# Editing a minibinder against an SMI1/KNR4 family protein

The target is an SMI1/KNR4 family protein from Streptomycetaceae.

Target sequence: MRDDVRELAGLAGWVPQGAYRMPWSAALRAIGIGLPSDYREFIDVFGAGEIRGDLGILDPLPRPGGVNVADGISRMVRRTTEDIGLEFRAMREESFDLCPYQVYPEAGGLLMWAGNYNGDICFWLTEGADPDRWPVIVWHRGRFPDGWSRYDMGMVEFLLLVVAGETPELADLAFQESAAPIWVPEMFGPDQ

Starting binder: EDDDDDDDDDDDEERYERVLKLQQKIYDHGFERLKEKMSKLIERNKDDEDFDEYLKEFKKLRAKADNDKDDDEVREEMKDLLREFMDLLN

Predicted structure:
């Protein structure tokens, strides 16, 4: 287990739920996409859920209806390509200053991995062939028209920053208060 | 200020309104997720008397959000109520 994932699980008081052996290699080859190793281990340890019940982490876990992990990865990618990506592409067409990034599947584009109930979004910037080098990009909707921040770290290290509560510009990304659990697992599967 | 006779102010205002509309759509996606989560919580806990007061308030706020476009106060009330509910699960 990666040190960053172990640290986050410890802070959350979280016991791994037995999703230890996702078929990542086969699924990623079938889709033709790479995903960061810290994200993959995060999903294996935590499963589906939300940071403090607010910041929802996209997951590829199977849904009722007979889908596999590769279908789940495609569903995650469609949150970018078919859901929110139209709006960011339109912002970029209006002005580079509104969205200075391409959107996946464009080369080096943004790929969503989380969002909260305020419409703030966490992305990877998919620069280069090694997903473990992709930085975190955050768009803070409430800071419109300039809500972009870049963090040269992996997703799980970034989440450690969020939950520590010592970085003021991240204060509104997930509910700030020790009363809310750091990790709130999904209560129902899809369609439940 | 620029003294040209073109429509610079009108073009800027139209562009600003288009861009605000784009960010509003993203806000609405987050809010739809919040409403969906509240609906799941209501269904999961409908028979548990310990949550009756929270479930009544969730249903009330969801109905206001579905029928009323006053997003600022209702959305914040929903987030606050969800946070209080999460405390109860602890």
């Amino acid at each position: 287990m990666r040190d960053d994932v172990r640290e986050l699980a410890g802070l959350a008081g979280w016991v791994p739920q037995g999703a230890y052996r996702m078929p990542w290699s086969a699924a990623l080859r079938a889709i033709g996409i790479g995903l960061p190793s810290d994200y993959r281990e995060f999903i294996d340890v935590f499963g589906a859920g939300e940071i403090r019940g607010d910041l929802g982490i996209l997951d590829p876990l199977p849904r009722p209806g007979g889908v596999n992990v590769a279908d789940g990865i495609s569903r995650m990618v469609r949150r970018t390509t078919e859901d929110i990506g139209l709006e960011f592409r339109a912002m970029r067409e209006e002005s580079f200053d509104l969205c200075p990034y391409q959107v996946y599947p464009e080369a080096g584009g943004l790929l969503m991995w989380a969002g909260n109930y305020n419409g703030d979004i966490c992305f990877w910037l998919t620069e280069g062939a090694d997903p473990d080098r992709w930085p975190v990009i955050v768009w803070h909707r409430g800071r419109f028209p300039d809500g972009w921040s870049r963090y040269d770290m992996g997703m799980v290290e970034f989440l450690l920053l969020v939950v520590a509560g010592e970085t003021p510009e991240l204060a509104d990304l997930a509910f700030q208060e020790s009363a809310a659990p750091i990790w709130v697992p999904e209560m129902f599967g899809p369609d439940q | 200020e620029d003294d040209d006779d073109d429509d610079d102010d009108d073009d800027d205002e139209e562009r600003y309104e288009r861009v605000l509309k784009l960010q509003q759509k993203i806000y609405d996606h987050g809010f739809e997720r919040l409403k969906e989560k509240m609906s799941k919580l209501i269904e999961r806990n409908k028979d548990d008397e310990d949550f009756d007061e929270y479930l009544k308030e969730f249903k009330k706020l969801r109905a206001k959000a579905d029928n009323d476009k006053d997003d600022d106060e209702v959305r914040e009330e929903m987030k606050d109520l969800l946070r209080e509910f999460m405390d109860l699960l602890n």

All structures and binding effects here are computed from a model of the interface, and none is measured.

## Along the binder's first helix

Step 1 combines L20→F, K37→E and R44→Q, and predicted binding is much weaker. The model no longer places the binder reliably. K37 had formed a salt bridge with the target's E50, so charge repulsion is a plausible cause. But L20 and R44 had touched the target's F144 and M187/F188, respectively, and no edit can be singled out.

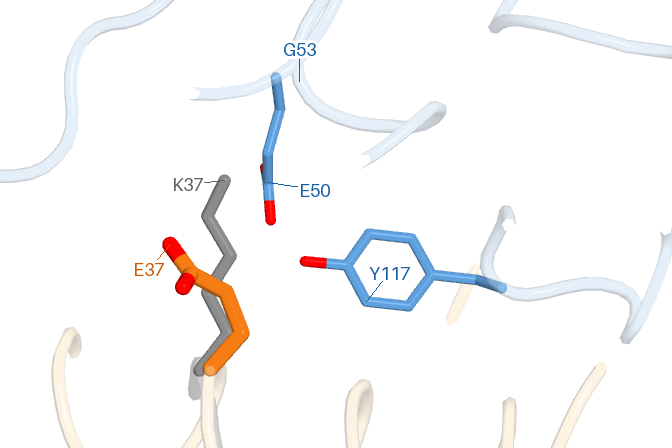
K37→E near target E50, G53 and Y117, with the old side chain gray, the new one orange and target residues blue. These views use one predicted model apiece and draw its polar contacts as dashes; the description keeps to bonds found in a majority of the models.

Step 2 tries R15→K on the starting sequence, and the predicted effect is negative. Arginine pairs with the target's E94, whereas lysine only grazes E94 and S95. Charge alone seems insufficient, perhaps because the pairing needs arginine's reach and broad guanidinium group.

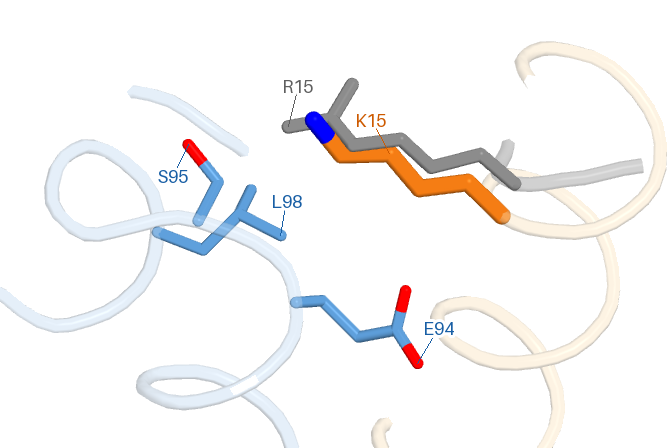
R15→K with target E94, S95 and L98.

In step 3, L20→K gives a predicted loss. Leucine rests against the target's F144, while lysine finds no stable partner. The hydrogen bond from binder Q23 to target R141 also disappears. Giving up a nonpolar contact may matter in this sequence.

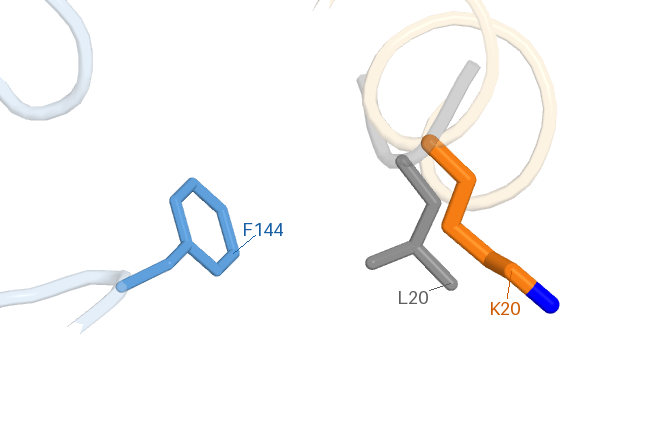
L20→K beside target F144.

R33→N, step 4, is predicted to be deleterious. Arginine forms a salt bridge with the target's E50 and hydrogen bonds to the G115 and N116 backbone. Short, neutral asparagine keeps only the contact with target Y117, which suggests that length or positive charge helps here.

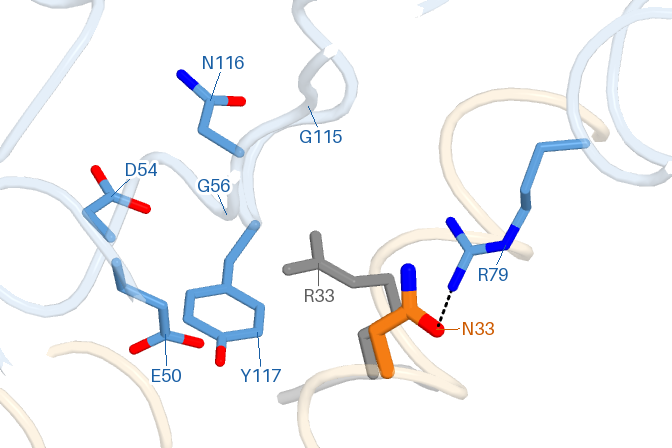
R33→N among target residues including E50, G115, N116 and Y117.

## The third helix and the groove it shares with the first

Step 5 makes L82→H in the third helix, and predicted binding is stronger. Leucine simply leans on the target's Y117. Histidine keeps that contact, adds target F175 and hydrogen bonds to the backbone of target G53. A polar ring likely suits a spot offering both aromatic neighbors and an available backbone group. The gain comes even though binder R33 loses its salt bridge, and this design becomes the parent sequence.

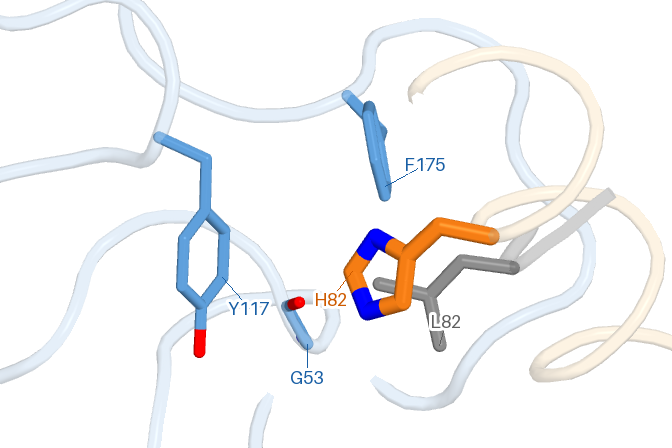
L82→H with target G53, Y117 and F175.

With Q23→E in step 6, back on the first helix, predicted binding is weaker. Glutamine touches the target's W139 and F144 and hydrogen bonds to R141. Glutamate makes a salt bridge with R141 but loses W139. The new ion pair may not repay the cost of moving a carboxylate out of water and next to an aromatic surface.

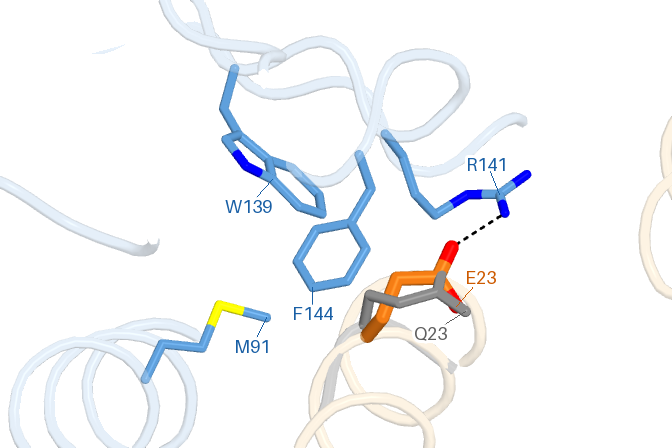
Q23→E with target M91, W139, R141 and F144.

Step 7, H82→G, brings a large predicted loss, and the binder has no dependable placement. Glycine removes the ring that engaged target G53, Y117 and F175. It also tends to destabilize helices, so both contact and fold may suffer.

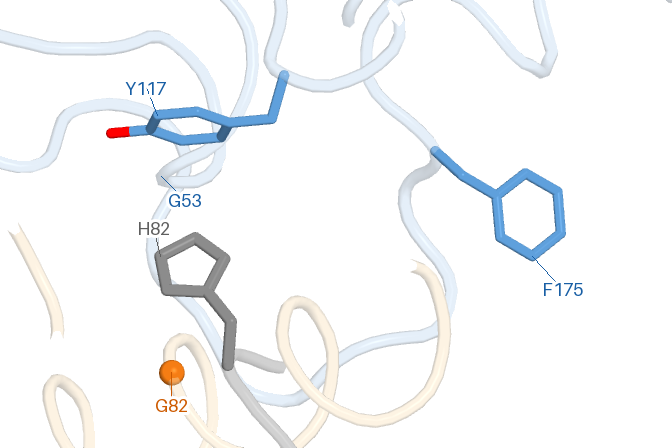
H82→G with target G53, Y117 and F175.

Step 8 changes the C-terminal residue, N90→A, and is predicted to be beneficial. The contact moves from the target's P181 to A179, where a small nonpolar side chain may fit more easily. Binder K40 and L41 also pick up target F188, so the benefit need not be local. The edit joins the parent sequence.

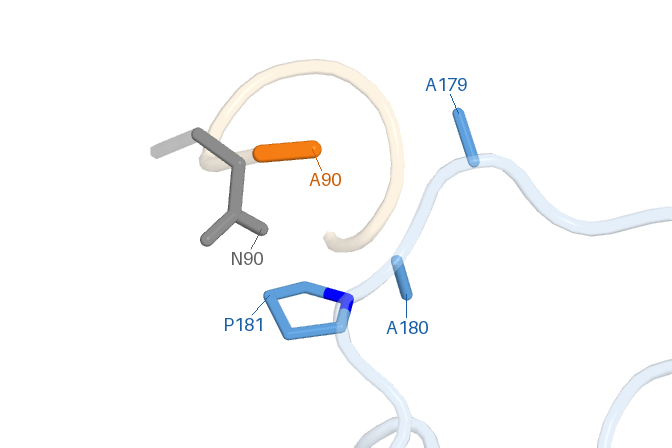
N90→A with target A179, A180 and P181.

For Q23→M in step 9, the predicted effect is strongly negative. Methionine keeps the target's W139 and F144 and adds M91, but gives up the hydrogen bond to R141. Taken with the glutamate result, this suggests that the position needs both aromatic contact and a polar tip.

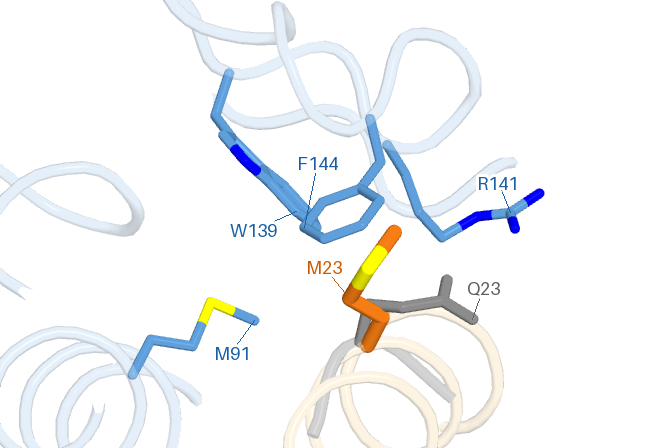
Q23→M with target M91, W139, R141 and F144.

Step 10 brings together K25→R, I26→S and D87→Q, for a predicted loss. Arginine preserves the salt bridge to target E87. Serine hydrogen bonds to the target's G119 backbone but gives up isoleucine's contacts with E87 and F88. Glutamine trades aspartate's hydrogen bonds to target S178, A179 and A180 for a bond to E177. The whole binder shifts, and either lost hydrophobic bulk or the rearranged bonds could be responsible.

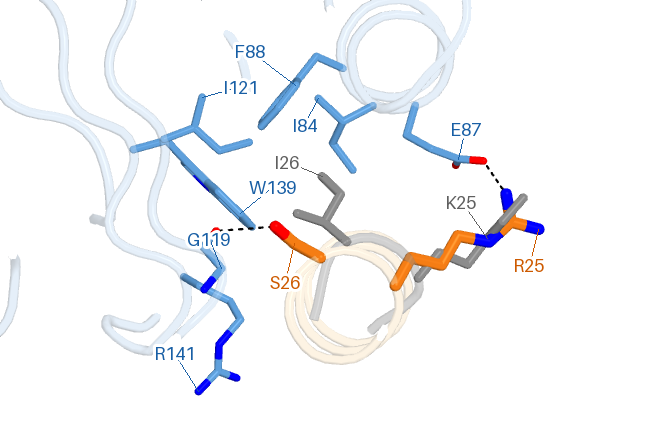
I26→S and K25→R with target residues including E87, F88, G119 and W139.

R83→K in step 11 is predicted to be neutral and is not kept. Both side chains lie against the target's F175, a contact that either long aliphatic stem can probably supply.

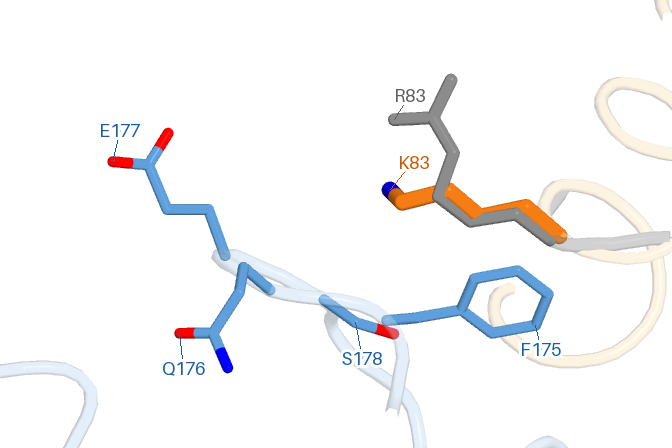
R83→K with target F175, Q176, E177 and S178.

Step 12 introduces G30→A, D50→K and K79→Y, and predicted binding is stronger. Lysine 79 had only brushed the target's N118 and F175. Tyrosine settles against these, Y117 and D54, and hydrogen bonds to D54. Alanine 30 makes firmer contact with target Y117 and should favor the first helix more than glycine does. Position 50, on the second helix, has no lasting target contact either way. Tyrosine offers the most visible explanation, but its share is not isolated. All three edits enter the parent sequence.

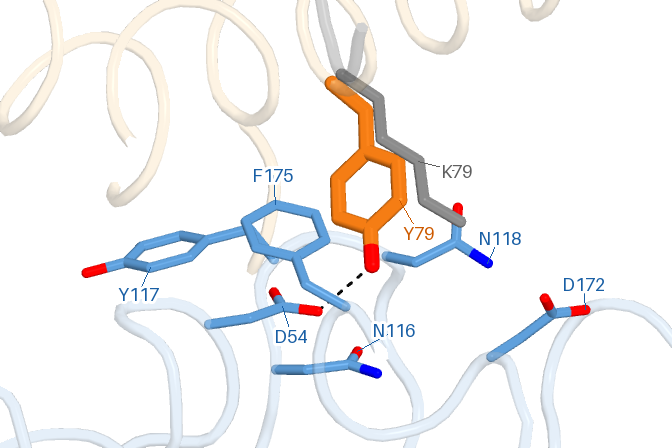
K79→Y with target D54, N116, Y117, N118, D172 and F175.

## The first helix and its flanking contacts

Step 13 tests Q23→W, L34→W and D87→I, and predicted binding is far weaker. Tryptophan 23 keeps the target's W139 and F144 and hydrogen bonds to the R141 backbone, while tryptophan 34 stays on target Y117. Isoleucine 87 touches target E177 but cannot make aspartate's hydrogen bonds to S178 and A179. The missing bonds, or crowding by the large rings, could explain the result.

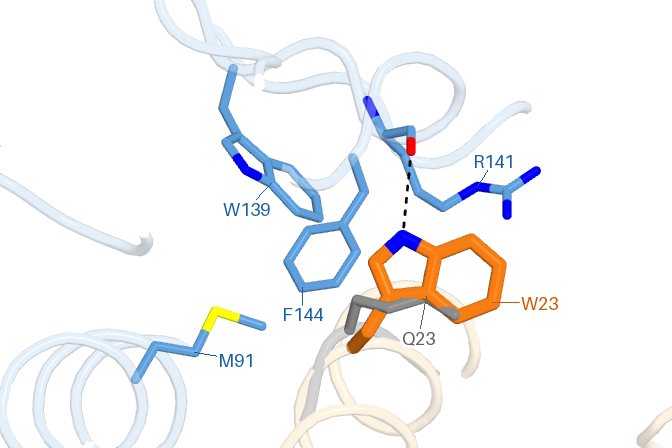
Q23→W with target M91, W139, R141 and F144.

Step 14 applies L20→K to the current parent sequence, and the predicted effect is neutral, so it is not adopted. Lysine only skims the target's F144, and binder Q23 again loses its hydrogen bond to target R141, though it stays in touch. Similar changes accompanied a predicted loss in step 3, so the contacts do not explain the difference. The newer third-helix contacts may provide some slack.

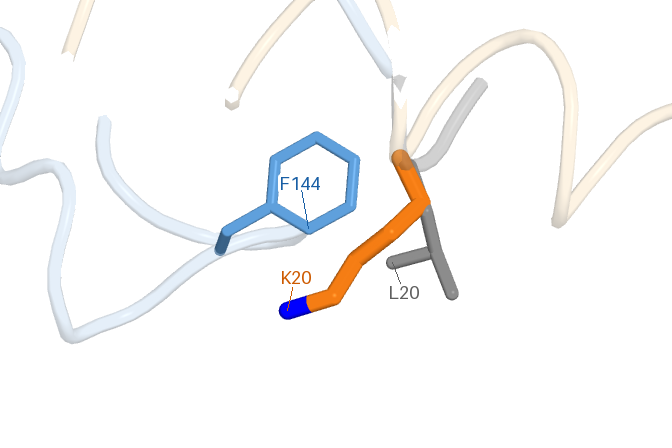
L20→K beside target F144.

In step 15, Q23→R, R33→K and L41→D leave predicted binding about the same. Arginine 23 retains the target's W139 and F144 and hydrogen bonds to the R141 backbone, consistent with a need for a flexible stem and polar tip. Lysine 33 stays on target Y117 and, like arginine, near the positively charged target R79. Aspartate 41 lets go of target M187 and F188. Opposing effects could be cancelling, and the parent sequence stands.

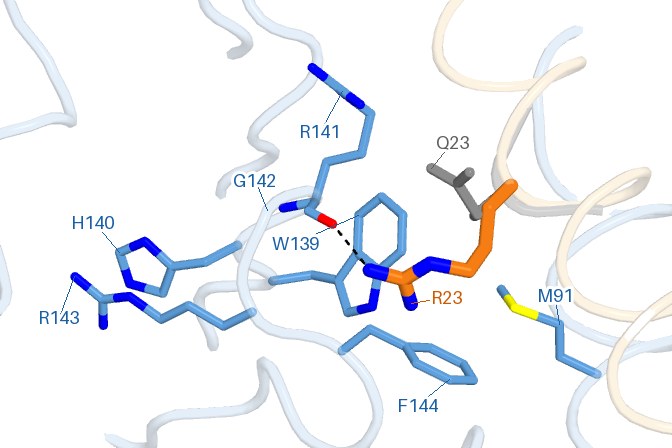
Q23→R with target residues including W139, R141 and F144.

Step 16, with L22→F, K25→S and R44→L, is predicted to be deleterious. Phenylalanine keeps the target's A90 and M91 but trades E87 for E94 and L98, and serine hardly reaches E87. Leucine 44 keeps target F188 but loses the hydrogen bonds to the M187 backbone and Q192. Binder R15 and V19 both lose interactions with target E94, so the larger ring may be displacing its neighbors.

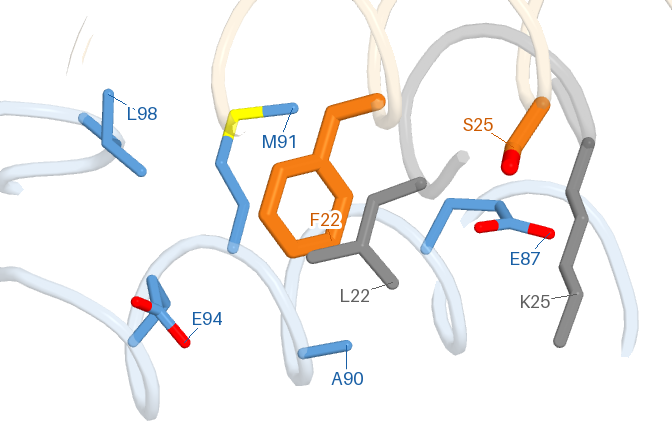
L22→F and K25→S with target E87, A90, M91, E94 and L98.

Step 17 makes H29→K, R44→A and R83→K, with no clear predicted change, and the edits are not kept. Lysine 29 preserves the hydrogen bond to the target's D83 backbone, and lysine 83 stays on target F175 while adding S178. Alanine 44 gives up nearly all of arginine's contacts. That hints that R44 is dispensable here, and that positions 22 and 25 mattered more in step 16.

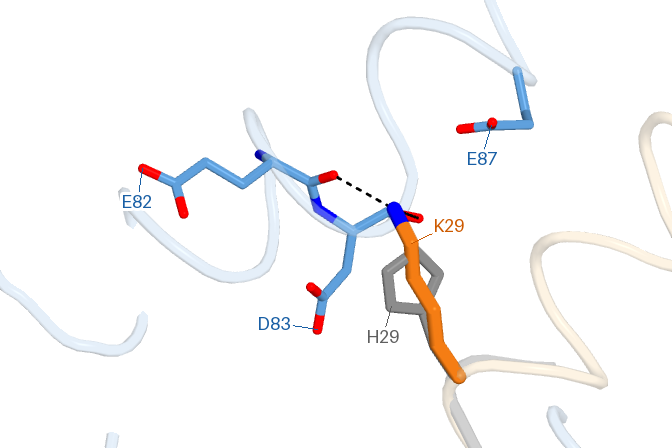
H29→K with target E82, D83 and E87.

## The interface as a whole

The best design is the parent sequence from step 12, carrying G30→A, D50→K, K79→Y, H82 from L82→H, and N90→A. Its predicted binding is much stronger than the starting binder's, and its interface is modelled with confidence.

Final binder: EDDDDDDDDDDDEERYERVLKLQQKIYDHAFERLKEKMSKLIERNKDDEKFDEYLKEFKKLRAKADNDKDDDEVREEMYDLHREFMDLLA

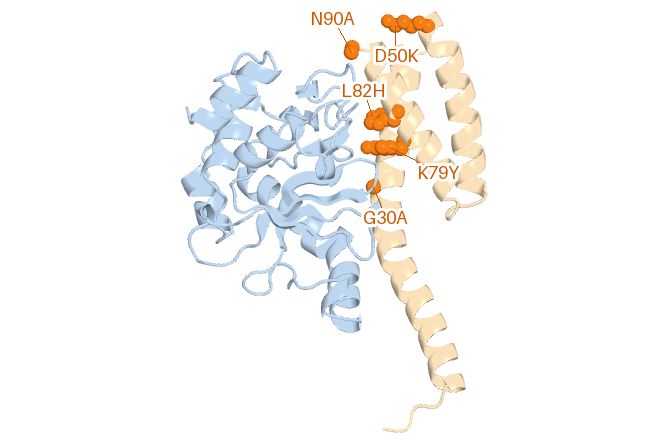
The final complex, with the target pale blue, the binder pale orange and side chains that differ from the start as orange spheres.

The predictions favor surrounding the target's Y117 and F175 with rings that can also hydrogen bond. Binder H82, reaching the target's G53 backbone, has the clearest support. Y79, reaching target D54, and A30 are favored as part of a group. At the binder's C-terminus, alanine is preferred to asparagine.

On the first helix, the predictions favor R15 opposite target E94, and Q23 between target W139, F144 and R141, where arginine may also serve. Position 33 appears to prefer a long basic side chain. Combined edits give softer support for keeping binder L22 and I26 against the target's E87–M91 helix, K25 near target E87, K37 near target E50 and D87 beside target S178 and A179.

Binder position 83 accepts lysine or arginine, position 44 appears tolerant, and tolerance at 20 depends on the rest of the sequence. The substitutions to avoid, on these predictions, are glycine at 82, methionine or glutamate at 23, lysine at 15, asparagine at 33 and probably an acid at 37.